Q: The target is a Gfo/Idh/MocA family protein from Tetragenococcus koreensis: MRNYQWGIIGTGDIAHQFVSQFKNNQSSISGVAARNFEKTKAFAQEYSIPSAYETVEELLDNPEIDMVYVAVPNNIHHYYITKSLQKGKHVLCGMCQIF

The starting design is an antibody Fv: VH: EVQLVQSGAEVKKPGASVKVSCKASGYTFTDYLMYWVRQAPGQGLEWIGEIVPSTGKTNFNEKFKSRATLTVDTSTSTAYLELSSLRSEDTAVYYCARGHVDPYWGQGTLVTVSS VL: DIQMTQSPSSLSASVGDRVTITCKASQNIYRELAWFQQKPGKAPKGLIRSAYRLESGVPSRFSGSGSGTDFTLTISSLQPEDFATYYCQQSYRFTYTFGQGTKVEIK

Predicted structure:
């Protein structure tokens, strides 16, 4: 069975909660992107995530990433969910509210 | 104005330990990773390890993992490198550096290991 | 362990020349590559992060390109103050590896 690769969008409390509770069954977390690159690098180091991206677009351009966890504030969830779907990614939203 | 001011030169015998300090100013200490690099005379740069000041979490070059300790004191905005079981090959200038965005480097600390 | 190989090891060039330095990674590091400048007796200075992003205060004659395994630093018009050794550094997988350096001498 194929090992699915996750990208994380955001480095706030929701992202920390998801990554710290991540169960490495048939999936791995391979990348993270957020607005503040220094915080993105620190987040990646903290959780042993191989790649930190300067932009979400760069993360989404990686064909090896299958799934994304959207952990950004509600006011920009829709944008990143839409962009992720346009790039053929499966999407899970950490605090998504249906509007 | 960002500054990283390191402790002074050290002369050590083989088997001893050294502790180099790096005092940061001019920025929020916990917002940036701190990493350590050394340079042997006439040689290139060699990464030793890094520390996340807000959590204390470290990563090391495997070569140094058993002998190097990185710590921080956030109350004084100071990072420390301790290297134990020193050998003559450890003679180098040791740098602290604030990474990764607009990185700044300390002035370097010469550590000389001789019998 | 990711190895970084720079080419050339050294070069001599005239003021105004276009200088190109390459750095090859032993595996895909995406764009997790930085370039540093070091002058004799001084600490290194950051030039470029993430393969192509200029650090603050760095002259626009410096540029970086590449992704994956092959990376290039270009100085479009060499200046006398550009005499230095240049290092690439990868930061993929929470480790850091420097290339062996490229010494640029100005005639």
């Amino acid at each position: 069975m194929r090992n699915y690769q996750w990208g994380i969008i955001g480095t706030g409390d929701i992202a920390h909660q998801f990554v710290s509770q991540f169960k490495n069954n048939q999936s791995s977390i391979s990348g993270v992107a957020a607005r503040n690159f220094e915080k993105t690098k620190a987040f990646a180091q903290e959780y042993s995530i191989p790649s930190a991206y300067e932009t979400v677009e760069e993360l989404l351009d990686n064909p090896e990433i299958d799934m994304v966890y959207v952990a950004v504030p509600n006011n920009i969830h829709h944008y990143y969910i839409t962009k992720s779907l346009q790039k053929g990614k499966h999407v899970l939203c950490g605090m998504c509210q249906i509007f | 104005e960002v500054q990283l001011v390191q402790s002074g030169a050290e002369v050590k015998k083989p088997g001893a330990s050294v502790k180099v300090s790096c005092k940061a100013s001019g920025y929020t200490f916990t917002d940036y990773l701190m990493y350590w690099v050394r340079q042997a005379p006439g040689q290139g740069l060699e990464w030793i390890g890094e520390i996340v000041p807000s959590t204390g979490k470290t990563n090391f070059n495997e070569k140094f993992k058993s002998r190097a300790t990185l710590t921080v004191d956030t109350s004084t905005s100071t990072a420390y490198l301790e290297l134990s079981s020193l050998r003559s090959e450890d003679t180098a200038v040791y740098y602290c550096a604030r990474g990764h965005v607009d990185p700044y480097w300390g002035q370097g600390t010469l550590v000389t290991v001789s019998s | 362990d990711i190895q970084m190989t720079q080419s050339p090891s050294s070069l001599s060039a005239s003021v105004g020349d276009r200088v190109t330095i390459t750095c090859k990674a032993s595996q895909n590091i995406y764009r997790e590559l930085a370039w540093f400048q070091q002058k004799p007796g001084k600490a290194p200075k950051g030039l470029i992060r993430s393969a192509y992003r200029l650090e603050s205060g760095v002259p626009s004659r410096f540029s970086g390109s590449g992704s994956g395994t092959d990376f290039t630093l270009t100085i479009s018009s060499l200046q006398p103050e550009d005499f230095a050794t240049y290092y690439c550094q990868q930061s993929y997988r929470f480790t850091y590896t420097f290339g062996q350096g490229t010494k640029v001498e100005i005639k």

How does it sit on the target?

A: All structures and outcomes here are computed rather than measured, so real binding may differ. H: and L: mark the binder's heavy and light chains, each numbered sequentially, and target residues have no prefix.

The heavy chain covers a target helix, with H:H100 and H:V101 against F37, E38 and K41, and CDR-H2 around Q45. The light chain follows the stretch from S48 to E64, where L:R49 and L:R53 form salt bridges with E54. The best design so far serves as the template for each trial.

Q: The first trial pairs H:G99->N with L:Y92->D. The glycine grazes E38, and the tyrosine rests against S51. Is this variant predicted to bind more strongly than the template, or more weakly?

A: More weakly. It has no reliable pose to inspect. Crowding at the glycine or lost aromatic packing could be responsible, but the two cannot be separated.

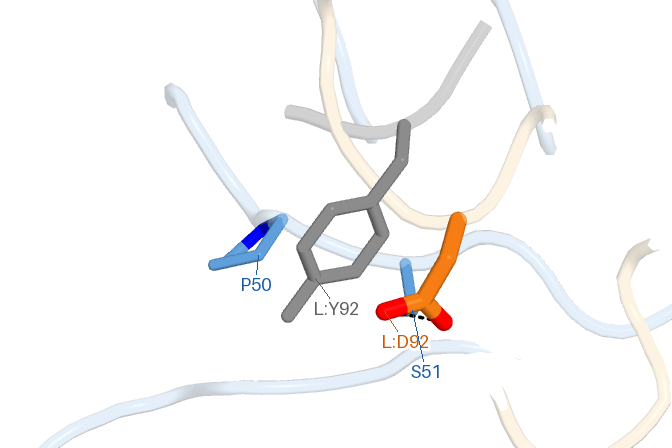
L:Y92->D near P50 and S51, with the old side chain gray, the new one orange and target residues blue. Dashes in these pictures mark polar contacts in a single prediction; the text counts only contacts that most of the models share.

Q: L:R53, in CDR-L2, lies against E54 and pairs with its charge. Is predicted binding impaired by L:R53->V?

A: Yes, impaired. The variant cannot be placed with confidence, but valine is probably too short and nonpolar to engage this acidic patch.

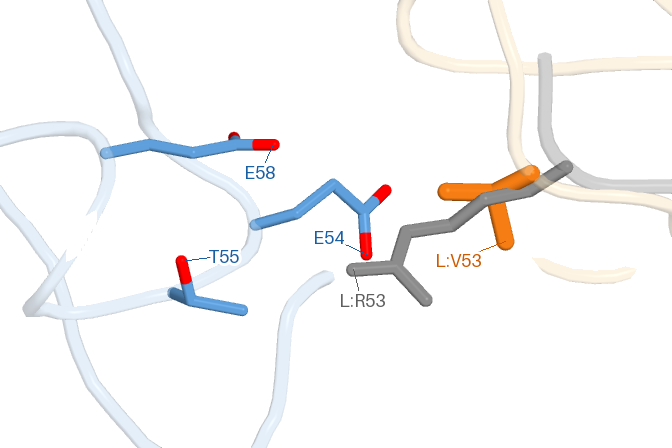
L:R53->V beside E54, T55 and E58.

Q: H:D31 lightly brushes E38, while L:S91 hydrogen-bonds to K41. How would H:D31->N with L:S91->R change engagement with the target?

A: The pair is expected to weaken it, and the new contacts are uncertain. An arginine beside K41 could bring crowding and charge repulsion, though either mutation may contribute.

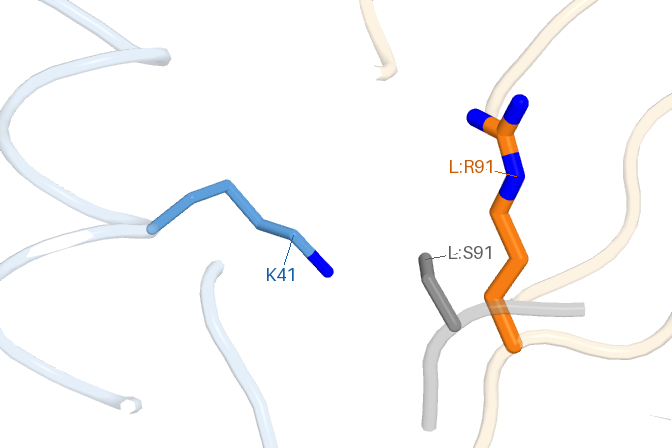
L:S91->R beside K41.

Q: L:Y30, in CDR-L1, leans on N62 and hydrogen-bonds to E64. Is L:Y30->E enhancing, neutral or detrimental for predicted affinity?

A: Enhancing, and this becomes the template. The glutamate only skims S51 and Y53. Elsewhere, H:V101 gains packing against E38 and L:F94 against A44, while H:N59 loses its packing with Q45, as do L:E32 and L:Y92 with S51. The benefit may come from this resettling, since the local contacts do not explain it.

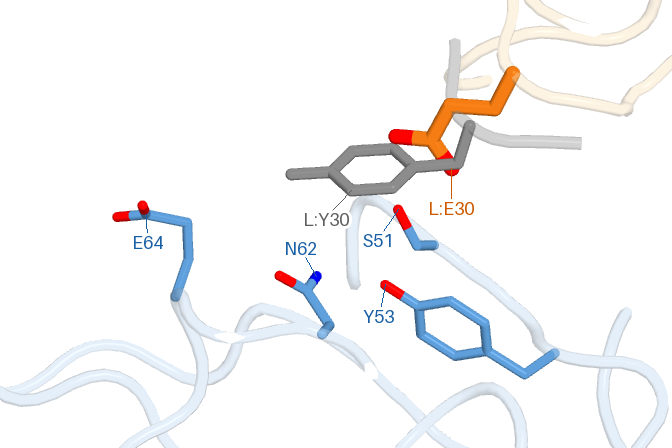
L:Y30->E among S51, Y53, N62 and E64.

Q: In CDR-H3, H:H100 lies against K41 and H:V101 against F37 and E38, and both backbones hydrogen-bond to E38. Would you class H:H100->E with H:V101->N as affinity-enhancing, affinity-reducing or neutral?

A: Strongly affinity-reducing in the prediction, with no dependable pose. Plausibly the new acid repels E38, or asparagine is a poor replacement for the hydrophobic contact with F37.

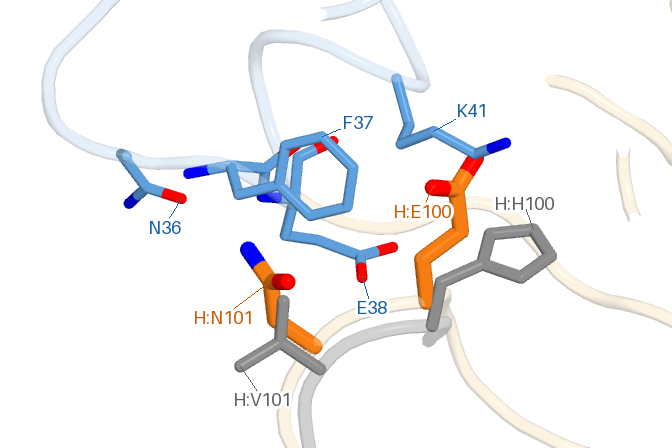
H:H100->E and H:V101->N laid onto the template's pose, near N36, F37, E38 and K41.

Q: L:F94, in CDR-L3, sits against A44, Q45, S48 and I49. Does L:F94->N improve predicted binding?

A: Yes, and it is carried forward. Asparagine trades that packing for a hydrogen bond to the I49 backbone, while H:L33 and H:N59 gain contact with Q45. A small amide seems to suit this loop's available backbone better than a bulky ring does.

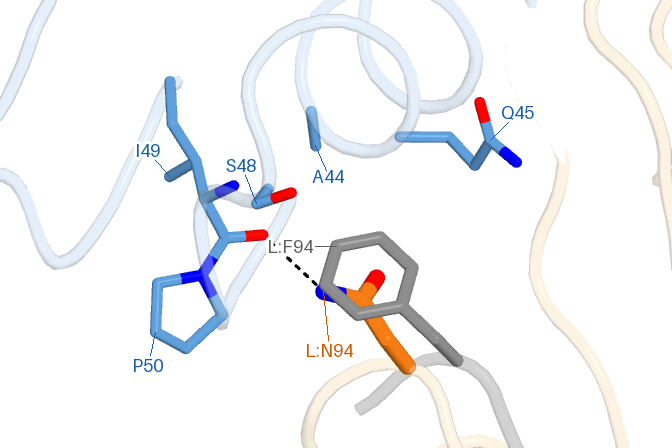
L:F94->N with A44, Q45, S48, I49 and P50.

Q: H:Y32 rests against E38, and L:Y96 just reaches K41. Should H:Y32->D with L:Y96->Q give a stronger binder than the template, or a weaker one?

A: A far weaker one, by prediction. No trustworthy pose emerges. Replacing a ring with a negative charge beside E38 is a likely problem, although the light chain mutation could matter too.

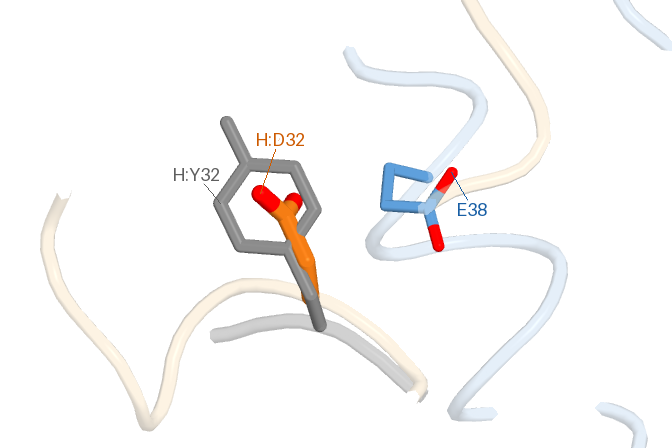
H:Y32->D beside E38.

Q: L:E32 now only grazes K41, S51 and A52, while L:R53 forms salt bridges with E54 and E58. Is binding impaired by L:E32->H with L:R53->Y?

A: Not at all; predicted binding is enhanced, and both join the template. The histidine packs against S51 and hydrogen-bonds to it. The tyrosine lies across E54 and E58, hydrogen-bonding to the latter, and L:R49 gains packing with E54. Histidine may fit better beside the strand, while tyrosine, unlike valine, keeps reach and a polar tip. This trial alone cannot divide the credit.

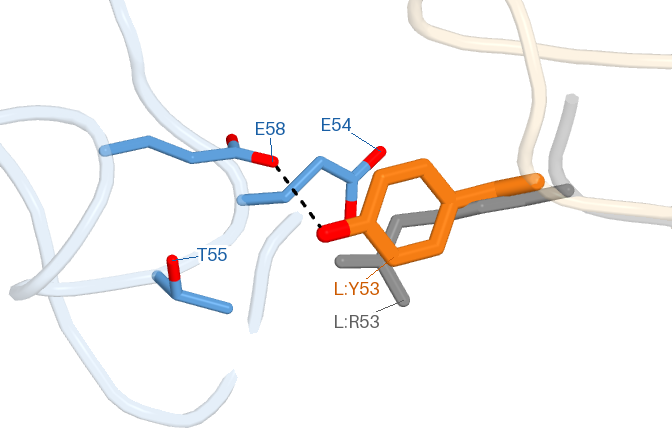
L:R53->Y beside E54, T55 and E58.

Q: H:D31, in CDR-H1, makes only marginal contact with E38. How would H:D31->S alone change engagement?

A: It sharply weakens modelled engagement and leaves the pose unresolved. So faint a contact does not explain the loss. The result does caution against blaming only the arginine in the earlier trial that included H:D31->N.

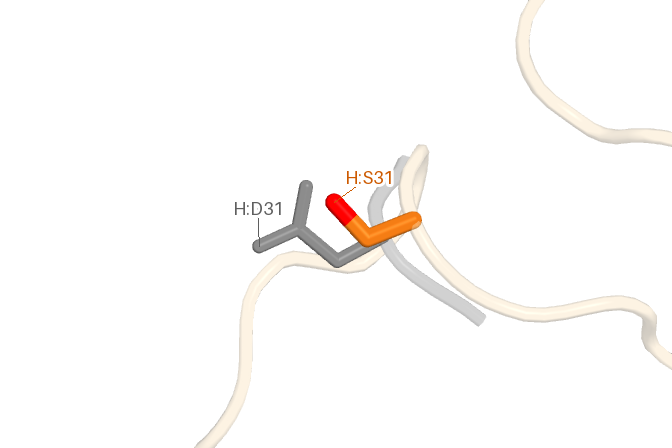
H:D31->S laid onto the template's pose, with no target residue close enough to draw.

Q: H:V52 packs against Q45, and L:Y53 against E54 and E58, with a hydrogen bond to E58. Is H:V52->A with L:Y53->R enhancing, neutral or detrimental?

A: About neutral for predicted affinity, so the template stays. Alanine scarcely reaches Q45, while arginine restores both salt bridges and L:Y92 gains contact with P50. The hydrogen bonds from H:L33 to E38 and L:Y96 to K41 disappear, along with H:N59's packing against Q45. Gains and losses may cancel.

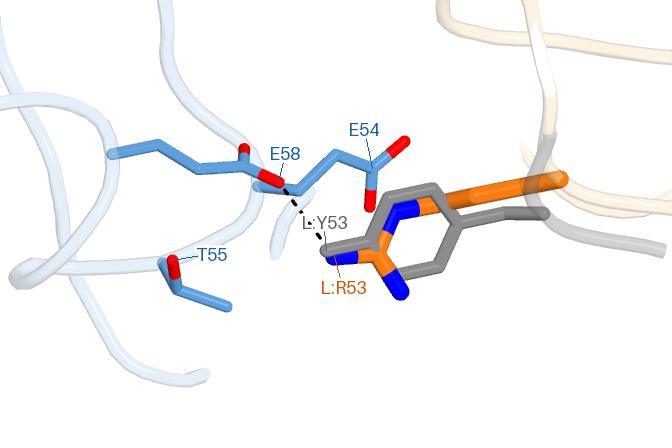
L:Y53->R beside E54, T55 and E58.

Q: L:S91, in CDR-L3, now barely reaches K41. Would you class L:S91->W as affinity-enhancing, affinity-reducing or neutral?

A: It is computed to reduce affinity greatly. Tryptophan packs against F37 and K41, but L:H32 loses its hydrogen bond to S51. The site probably has little room for bulk, which would also fit the earlier arginine variant. Added contact need not make a better interface.

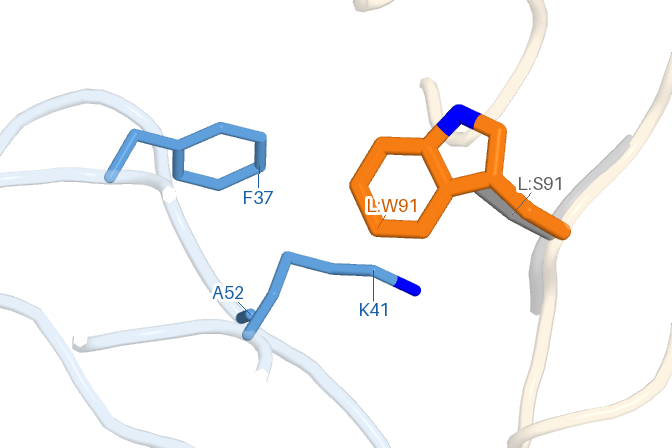
L:S91->W with F37, K41 and A52.

Q: L:E30 now hydrogen-bonds to S51 and Y53 and packs against the latter, while the binder's L:Y53 still covers E54 and E58. Does L:E30->Y with L:Y53->R improve binding?

A: No, it is predicted to be roughly neutral, and neither is kept. The restored tyrosine packs against E64 and hydrogen-bonds to it, arginine pairs with E54 and E58, and L:Y92 meets P50. Both positions appear to have alternative ways of engaging the target. This hints that L:H32 mattered in the earlier gain, though no variant isolates it.

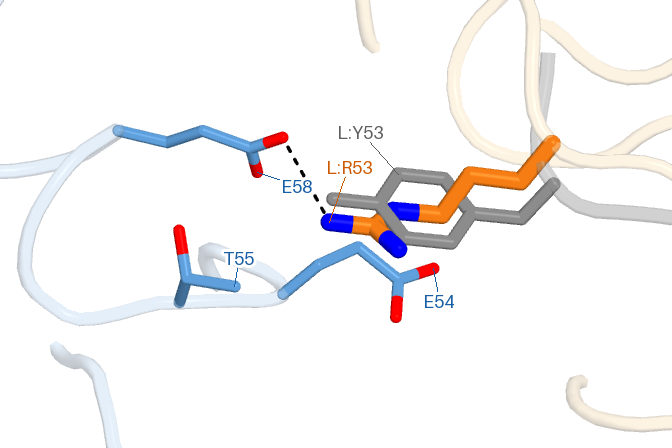
L:Y53->R with E54, T55 and E58.

Q: H:V52->A on its own shortens the CDR-H2 side chain that rests against Q45. Is that a stronger binder than the template, or a weaker one?

A: Neither; it is expected to bind about equally, and valine stays. Alanine only brushes Q45, and the H:L33 backbone loses its hydrogen bond to E38. Neither contact seems essential.

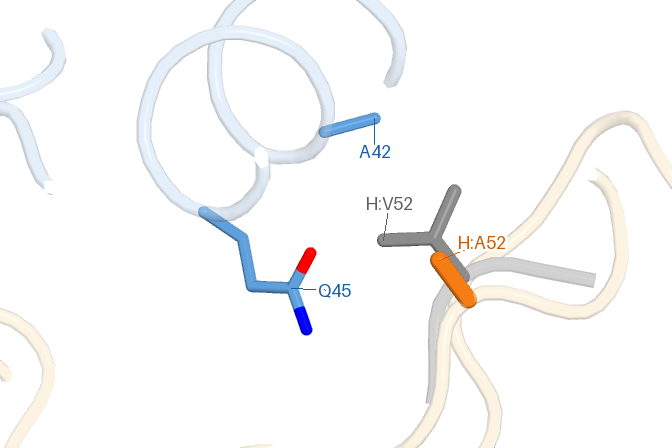
H:V52->A near A42 and Q45.

Q: Is binding impaired by L:E30->V, which replaces the glutamate that hydrogen-bonds to S51 and Y53?

A: Yes, predicted binding is badly impaired. Valine makes only glancing contact with S51, Y53 and N62, and H:V101 loses its packing with E38. Glutamate and tyrosine can both extend a hydrogen-bonding group to the target, which is probably what valine lacks.

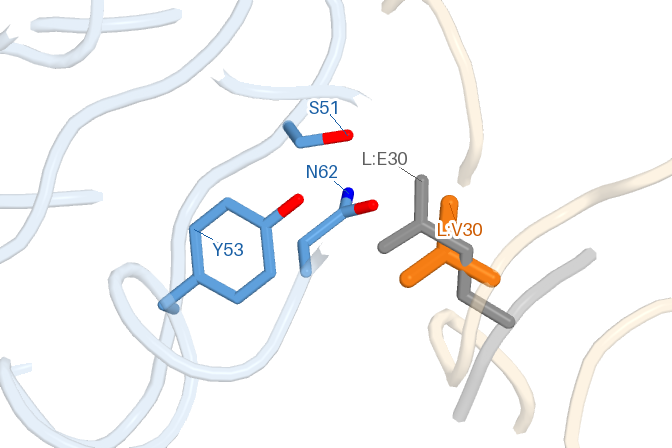
L:E30->V near S51, Y53 and N62.

Q: L:R31, in CDR-L1, forms a salt bridge with E58. How would L:R31->F change engagement?

A: It is predicted to weaken engagement greatly, and no convincing pose is found. Phenylalanine offers neither a charge nor a side-chain hydrogen bond, so it likely makes a poor partner for E58.

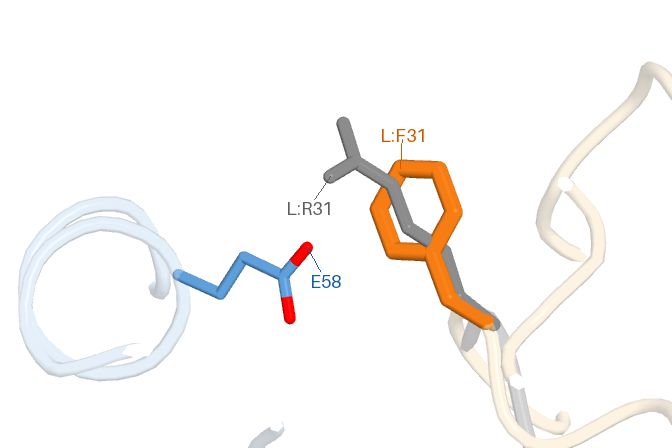
L:R31->F laid onto the template's pose, beside E58.

Q: Which design is best overall?

A: The one carrying L:Y30->E, L:E32->H, L:R53->Y and L:F94->N, with the heavy chain unchanged. It is predicted to bind far better than the starting design, with moderate confidence in its interface.

Its sequence is: VH: EVQLVQSGAEVKKPGASVKVSCKASGYTFTDYLMYWVRQAPGQGLEWIGEIVPSTGKTNFNEKFKSRATLTVDTSTSTAYLELSSLRSEDTAVYYCARGHVDPYWGQGTLVTVSS VL: DIQMTQSPSSLSASVGDRVTITCKASQNIERHLAWFQQKPGKAPKGLIRSAYYLESGVPSRFSGSGSGTDFTLTISSLQPEDFATYYCQQSYRNTYTFGQGTKVEIK

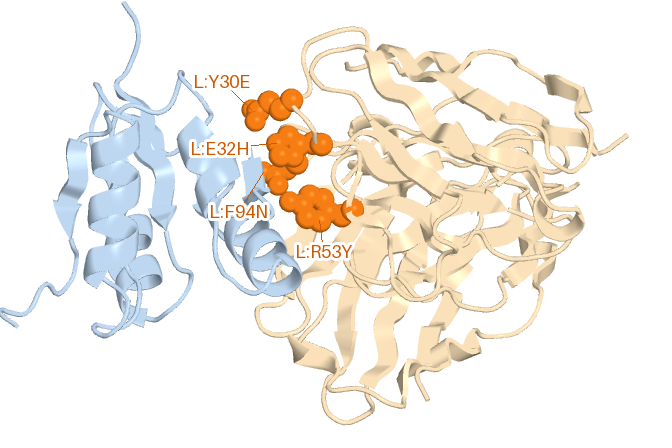
The whole final complex, with the target pale blue, the binder pale orange and side chains that differ from the start as orange spheres.

Q: What does this target want from a binder?

A: On the helix, the predictions favor keeping the aromatic H:Y32 against E38, H:H100 against K41 and the hydrophobic H:V101 against F37, with the CDR-H3 backbone hydrogen-bonding to E38. CDR-H2 surrounds Q45, where H:V52 tolerates alanine. They also favor retaining H:D31, for reasons its contacts do not reveal.

Around the acidic E54 and E58, they favor positive charges or hydrogen-bond donors: L:R31, L:R49, L:S50, and tyrosine or arginine at L:53. Along I49 to Y53, they favor polar partners, namely glutamate at L:30, probably histidine at L:32, and asparagine at L:94. Tyrosine at L:30 can reach E64 instead, though it fares worse in the starting design.

The predictions argue against valine at L:30 or L:53, bulk at L:91 and a nonpolar ring at L:31. New acids beside E38 also look unfavorable, although that evidence comes only from paired mutations.